# Mutating a minibinder against a bacterial cysteine dioxygenase

The target, a cysteine dioxygenase from Alphaproteobacteria: MTYSLDAFAKDLKQVLTQGQSPVQLEESRKLVEKALKDPEFVEANLGETAEGERKIVYEDPDLGFCILTHVYKGAKTGNPHDHGPSWAIYGQAFGETKMTEYDIVEPPQGDKPGKVKERESYKMVPGDARVYQVGDVHCPERQSETRLIRIEGMNMIGVKRTPLVPA

The starting binder, 74 residues long: EDELLRRLAGGDPAITAKARAARDRFLDIIAANPDMDSDDAYWVANRLIFDVFPPGSAAFKDLHDMLFDRYQRR

The predicted pose of the binder on its target:
Amino acid sequence: MTYSLDAFAKDLKQVLTQGQSPVQLEESRKLVEKALKDPEFVEANLGETAEGERKIVYEDPDLGFCILTHVYKGAKTGNPHDHGPSWAIYGQAFGETKMTEYDIVEPPQGDKPGKVKERESYKMVPGDARVYQVGDVHCPERQSETRLIRIEGMNMIGVKRTPLVPA
Amino acid sequence: EDELLRRLAGGDPAITAKARAARDRFLDIIAANPDMDSDDAYWVANRLIFDVFPPGSAAFKDLHDMLFDRYQRR
């Protein structure tokens, strides 16, 4: 039996209805791992016909969380960022991403951006899933084609990021 | 595309000019940054539209969708 996108969304909703604390986010991370271990799930959602560097494939009408797919055909590098008032879960489906996490060494104040400094880096490989809590600063680097599934706590249109610059 | 910007602005010439400036600025930024990823592009589009339309409005979303579509088709 194939783990469908609809089943995945329902399982996430059952967890996240209970709360969105680190406990629920860890359980949600395990659901992402389950989805990534199903080759039919990956093919259906992130396979040959999948396109778009950022595509919302599900938005929950009650809780507001979003499931997204990302298909990067070539090298793409982000900048250090959080997701503002939202958390995120990244699930690597194809290729490798170098992820760097940062510490905030000067907090933002009003319009004055905060300053961040590298804390650690690691590689995400197919099957890996990571939770980024609200306020966690991270930066993906992709040297070649990558495909990933992502869960975000809300739709990011019109949402402000924390203003941050390198220290 | 210019006609869409005018409609989003409700025909107001000053707001139309702001929307056009946001689009032109976005296009300049993505052209100067060919390796920019989709998260940064999404944020840049948000930032440029904050001065044009209220967050949460239909016009904000429609302009954001237009800008991000241009990013994806570049």
């Amino acid at each position: 039996m194939t783990y469908s996108l609809d089943a995945f969304a329902k399982d996430l909703k059952q967890v996240l209805t209970q709360g969105q604390s680190p406990v629920q986010l860890e359980e949600s991370r395990k659901l992402v791992e389950k989805a990534l271990k199903d080759p039919e799930f990956v093919e259906a959602n992130l396979g040959e016909t999948a396109e778009g560097e950022r595509k919302i494939v599900y938005e929950d009408p009650d809780l507001g969380f979003c499931i997204l797919t990302h298909v990067y055909k070539g090298a793409k590098t982000g900048n250090p960022h959080d997701h503002g008032p939202s958390w995120a879960i990244y699930g690597q489906a194809f290729g490798e991403t170098k992820m760097t996490e940062y510490d905030i060494v000067e907090p933002p104040q009003g319009d004055k951006p905060g300053k961040v400094k590298e804390r650690e880096s690691y590689k995400m490989v197919p099957g890996d899933a990571r939770v980024y809590q609200v306020g966690d600063v991270h930066c993906p680097e992709r040297q070649s084609e990558t495909r990933l599934i992502r869960i975000e706590g809300m739709n990011m249109i019109g949402v402000k990021r924390t203003p941050l610059v390198p220290a | 595309e210019d006609e869409l910007l005018r409609r989003l602005a409700g025909g107001d010439p000053a707001i139309t000019a702001k929307a056009r400036a946001a689009r032109d600025r976005f296009l300049d930024i993505i052209a100067a940054n060919p390796d920019m990823d989709s998260d940064d592009a999404y944020w840049v589009a948000n930032r440029l539209i904050f001065d044009v339309f209220p967050p949460g409005s239909a016009a904000f979303k429609d302009l954001h969708d237009m800008l991000f579509d241009r990013y994806q088709r570049r």

The target site combines strand residues, including R54, H70, Y72 and R150, with loops around E53, K76–N79, R142 and M156–R161. It is rich in positive charge. The binder met it with its third and fourth helices and the loop leading into helix 3.

All structures and mutation effects here were computed, not measured. Each design was built on, and compared with, the best one so far, called the reference.

## D40P

Binder D40, early in helix 3, hydrogen-bonded to target N79 and formed a salt bridge with R161. Introducing D40P sharply decreased the predicted affinity, leaving no reliable bound structure. Proline can make neither side-chain interaction, and the starting binder may have depended on them.

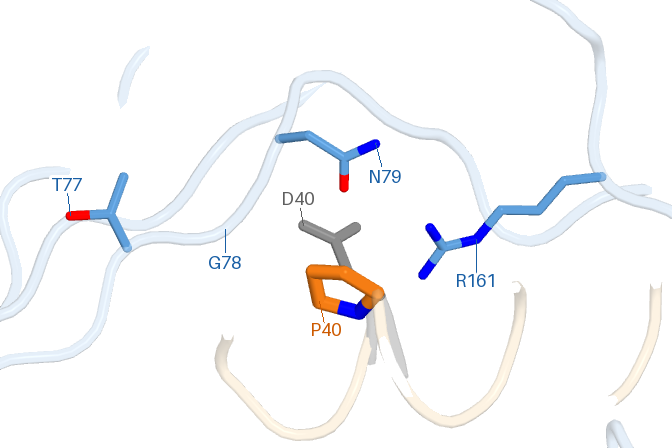
D40P beside target T77–N79 and R161, with the old side chain gray, the new one orange and target residues blue. Dashes in these pictures mark polar contacts in a single prediction; a bond that most other predictions lack is treated as absent in the text.

## D37N

In the loop before helix 3, binder D37 rested against target T77 and G78 and paired with R142. When introduced, D37N severely impaired predicted binding, and no dependable pose emerged. Asparagine keeps aspartate's shape but drops its charge, which suggests that the salt bridge mattered.

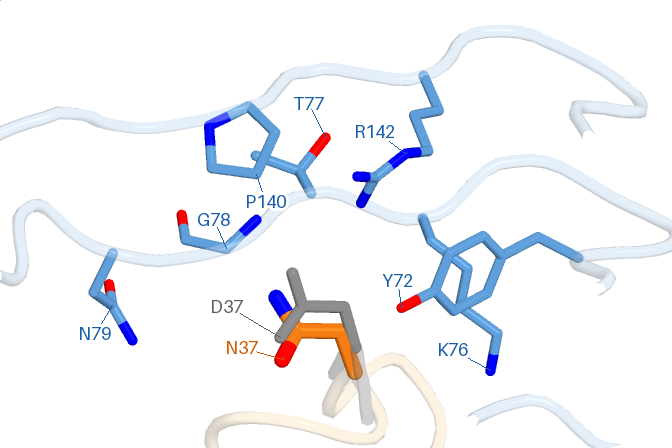
D37N near target Y72, K76–N79 and R142.

## D40K

This mutation reversed the charge of the binder aspartate that held target N79 and R161. After D40K, the predicted affinity was far lower, and the binder could not be placed with confidence. Besides losing those bonds, lysine may have been repelled by R161.

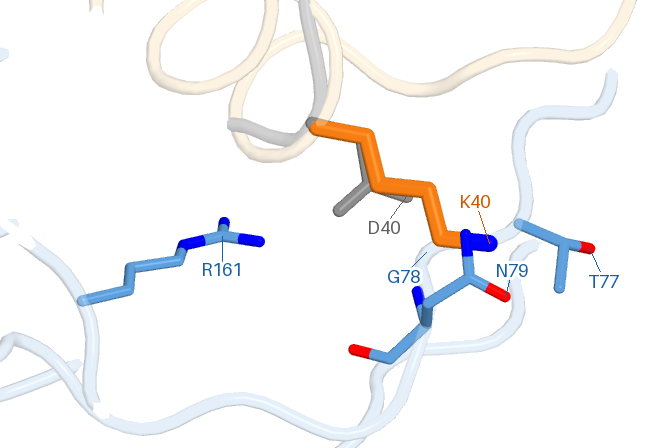
D40K overlaid on the reference pose, near target T77–N79 and R161.

## D35Q, D37E, S38R and F50L

Binder D35 made a backbone hydrogen bond with target T77, and D37 paired with R142. In helix 3, S38 hydrogen-bonded to Y72 and the E53 backbone, while F50 lay against G158 and K160.

Carrying all four mutations, the binder was predicted to bind far worse than the reference, with no convincing pose. A bulky arginine in serine's place is one plausible cause, but the effects could not be separated.

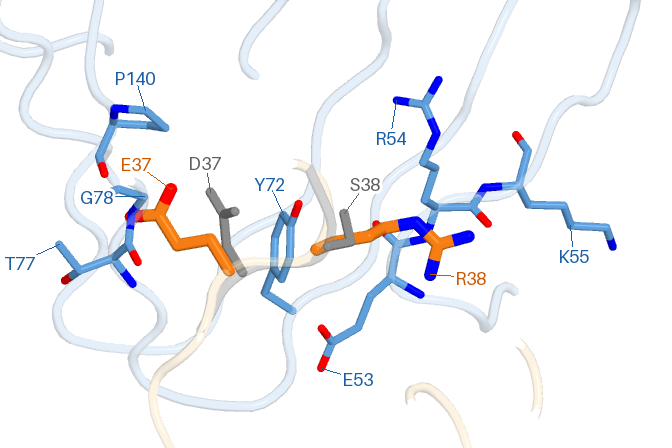
D37E and S38R overlaid on the reference pose, near target E53, R54, Y72 and T77.

## M36L

Binder loop residue M36 only grazed target K76 and T77. Introducing M36L decreased the predicted affinity. Leucine still brushed K76, and binder D37 gained contact there, but D37 lost its salt bridge to R142 and binder D39 lost a backbone hydrogen bond to R161. The branched side chain may have shifted the loop carrying these acids.

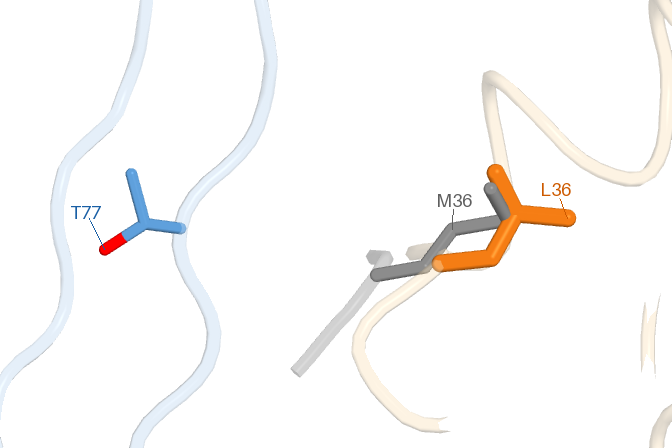
M36L beside target T77.

## D40T

Here a small, neutral threonine replaced binder D40, the partner of target N79 and R161. D40T greatly impaired predicted binding and gave no trustworthy pose. Three dissimilar replacements had now fared alike, suggesting that the starting sequence relied on the aspartate's charge and hydrogen bonds.

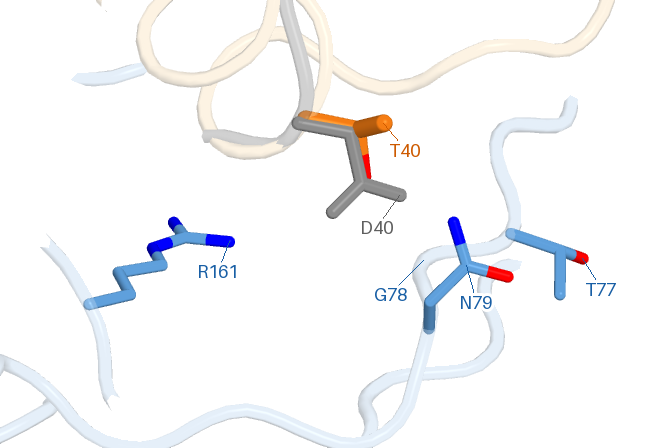
D40T near target T77–N79 and R161.

## Q72D

Binder Q72, in helix 4, hydrogen-bonded to the backbone of target E53. After Q72D, the predicted affinity was about the same. The shorter aspartate only skimmed G52 and E53, so that bond apparently contributed little. The reference kept Q72.

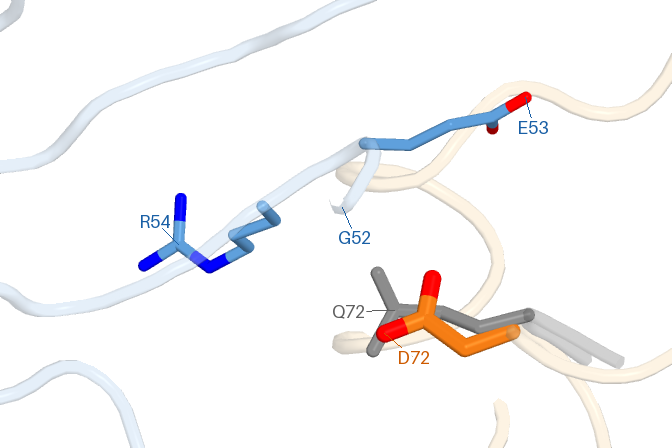
Q72D beside target G52, E53 and R54.

## W43Q

Binder W43, in helix 3, leaned on target K160 and R161. Carrying W43Q, the binder was predicted to bind better than the reference. Glutamine stayed against R161 and added a hydrogen bond to the V159 backbone. A flexible amide may suit this loop's exposed backbone better than a large ring does. This design became the reference.

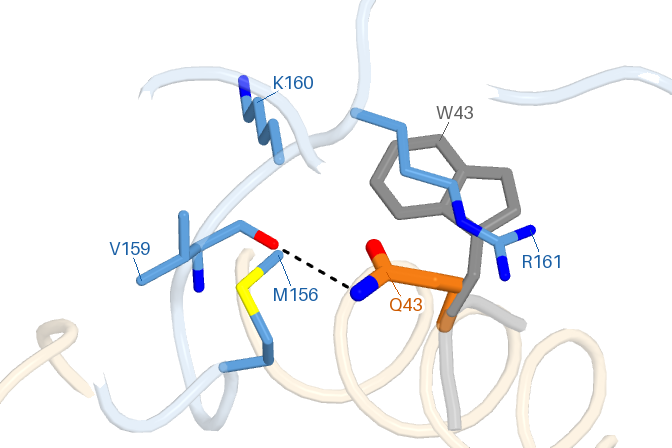
W43Q beside target M156 and V159–R161.

## F50D

Farther along helix 3, binder F50 covered target G158 and K160. Introducing F50D left the predicted affinity essentially unchanged. Aspartate made only marginal contact with K160, while binder K61 gained contact with I157. The ring seemed dispensable, but with no gain, F50 stayed.

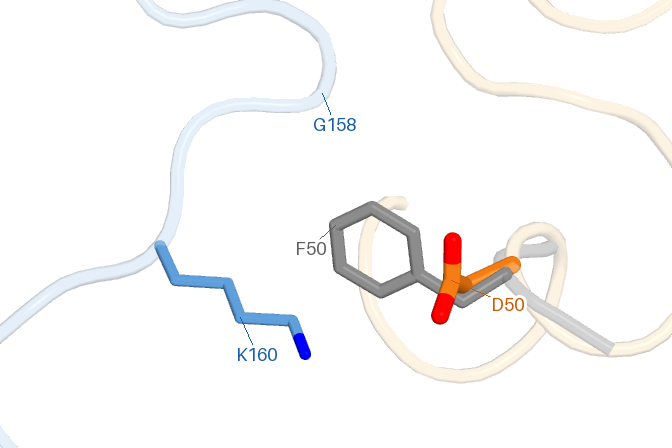
F50D near target G158 and K160.

## Y42L

Binder Y42, in helix 3, sat against target R54, M156 and I157. When introduced, Y42L improved predicted binding. Leucine kept the R54 and M156 contacts but not I157, and binder R74 gained a salt bridge with target E53. The smaller side chain may have let the helices settle more favorably. Y42L joined W43Q in the reference.

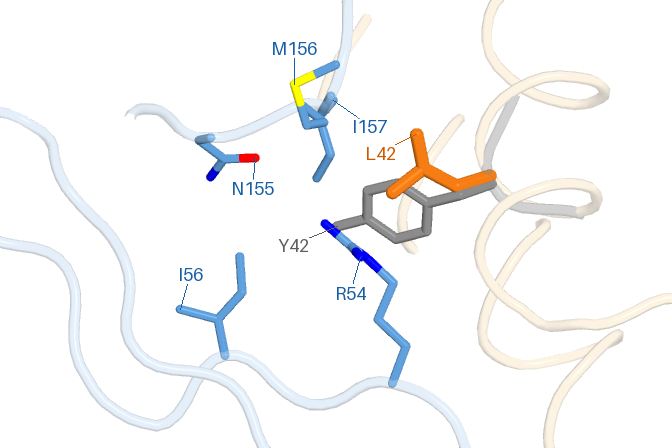
Y42L near target R54, M156 and I157.

## S57T

Binder S57, in the loop before helix 4, had no consistent contact with the target. After S57T, the predicted affinity was much the same. Threonine also stayed clear of the target, which probably explains the result, and it was not kept.

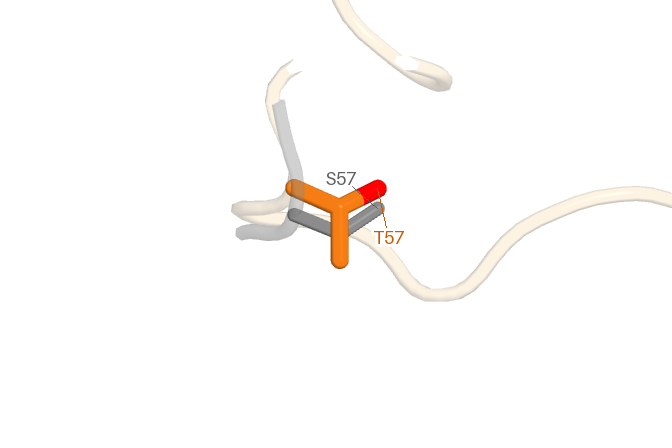
S57T, with no target residue close enough to draw.

## S38L

Binder S38 nestled among target E53, R54 and Y72, hydrogen-bonding to Y72 and the E53 backbone. Carrying S38L, the binder was predicted to bind far worse, and its placement became uncertain. Leucine lacks the hydroxyl and probably crowded this spot, as arginine may have done earlier.

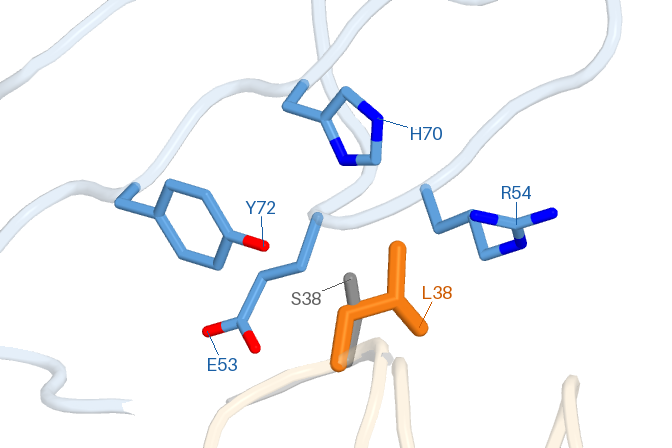
S38L overlaid on the reference pose, among target E53, R54, H70 and Y72.

## A14E

Binder A14 lay in helix 2, off the interface. Introducing A14E made no real difference to the predicted affinity. Glutamate found no lasting partner either, so extra negative charge here seemed to offer nothing, even against a basic site. The reference kept alanine.

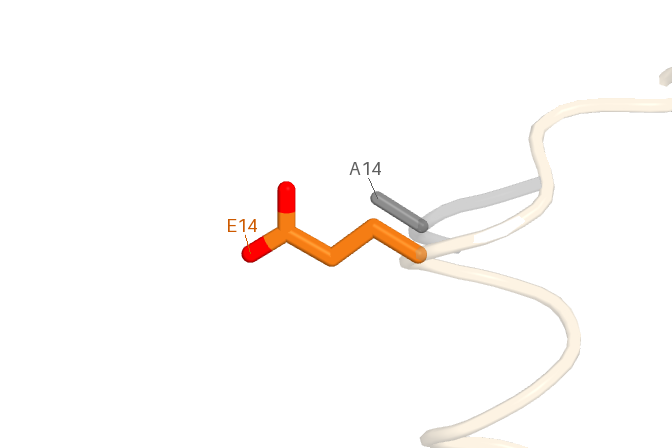
A14E, with no target residue near enough to show.

## D40P, N46Q, R47D and F60I

Binder D40 held target N79 and R161, and N46 hydrogen-bonded to the backbones of M156, G158 and V159. R47 had no steady partner, while F60, in helix 4, rested on I157 and G158. Together, the four mutations improved predicted binding, and all entered the reference.

P40 lay against target G78 and N79, Q46 kept the bonds to G158 and V159, D47 remained unengaged, and I60 only brushed its neighbors. Binder D37 gained contact with K76 and hydrogen bonds to the T77 and G78 backbones. Meanwhile, binder D39 lost both its salt bridge to R54 and its unfavorable closeness to E152, and L42 eased off M156.

D40P had been very damaging alone in the starting binder, so its effect evidently depended on the surrounding sequence. Proline is often tolerated in a helix's first turn, and D37's new bonds may have compensated for the lost aspartate. No single mutation could be credited.

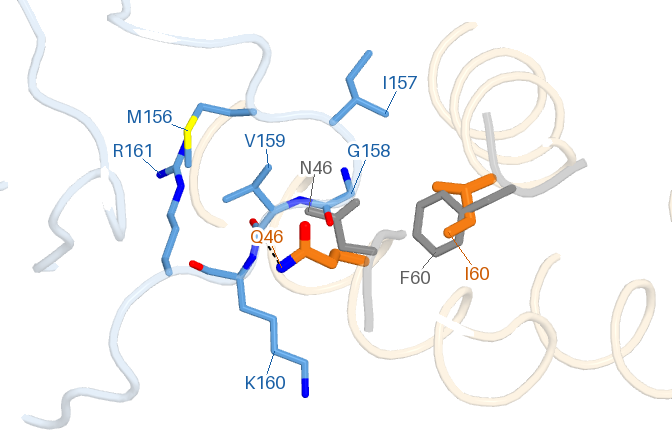
N46Q and F60I beside the target's M156–R161 loop.

## Q46N

This reversion shortened binder Q46, which hydrogen-bonded to the target's G158 and V159 backbones. After Q46N, the predicted affinity was about the same. Asparagine regained the M156 bond and packing on G158, and binder L42 returned to M156, but D39 again approached the like-charged target E152. Either amide seemed to serve, so the previous gain probably came from among the other three mutations. Q46 stayed.

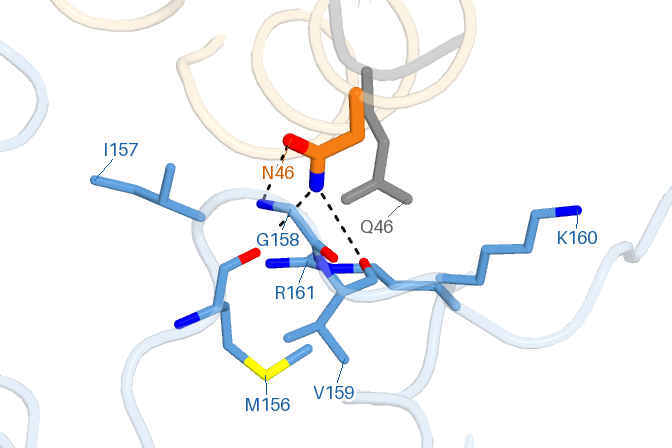
Q46N beside target M156–R161.

## D37N, L42M, K61D and Y71F

Binder D37 paired with target R142 and bonded to the T77 and G78 backbones. L42 lightly touched R54, M156 and R161, K61 grazed I157, and Y71, in helix 4, packed against and hydrogen-bonded to E53.

Carrying these mutations, the binder was predicted to bind far worse than the reference and had no credible pose. D37N had been severely harmful alone, making it a likely contributor. Y71F also removed a hydrogen-bonding hydroxyl, though its share is unknown.

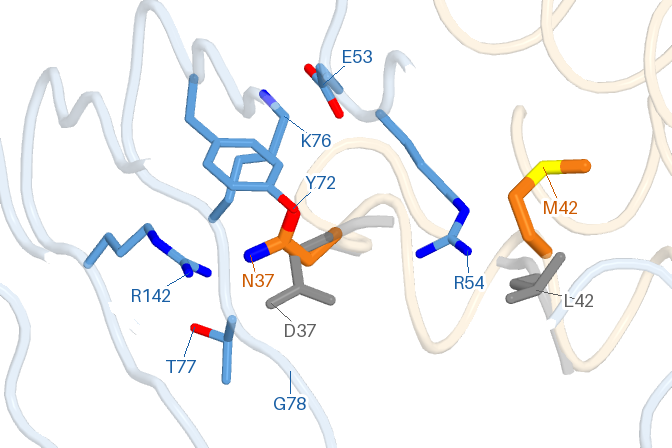
D37N and L42M overlaid on the reference pose, near target R54, T77, G78 and R142.

## The best design

The best design carried D40P, Y42L, W43Q, N46Q, R47D and F60I. It was predicted to bind far better than the starting binder, with a confidently modelled interface.

Its sequence: EDELLRRLAGGDPAITAKARAARDRFLDIIAANPDMDSDPALQVAQDLIFDVFPPGSAAIKDLHDMLFDRYQRR

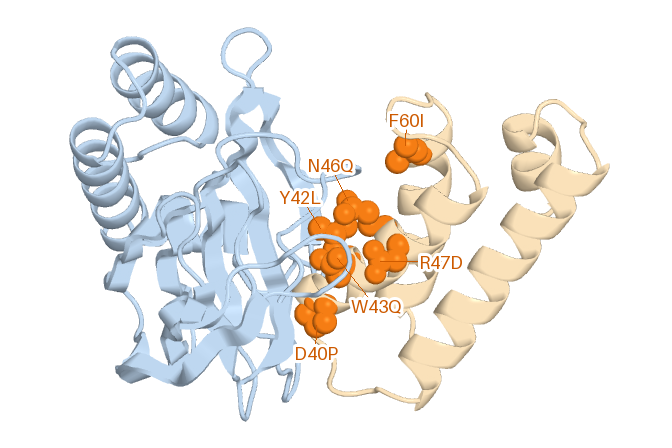
The final complex, with the target pale blue, the binder pale orange and the changed side chains as orange spheres.

## What this target wants

The predictions favor a compact, acidic patch where the binder's helix 3 begins. That means aspartate at 37 for target R142 and a small serine at 38 for Y72 and E53. Binder D39, never mutated, completed the patch by pairing with R150 and R161. The models disfavored neutralizing D37, enlarging S38 or swapping M36 for leucine. Position 40 depended on context: every lone replacement of aspartate hurt, yet proline fitted in the best combination.

Along helix 3, the predictions favor leucine at 42 and glutamine at 43 over the original aromatics, and either amide at 46 served to bond the target's G158–V159 backbone. In helix 4, H64, F68 and Y71 met target I157, R54 and E53 respectively, though none was tested alone. Positions 50 and 72 tolerated aspartate, and the single mutations away from the interface brought no predicted benefit.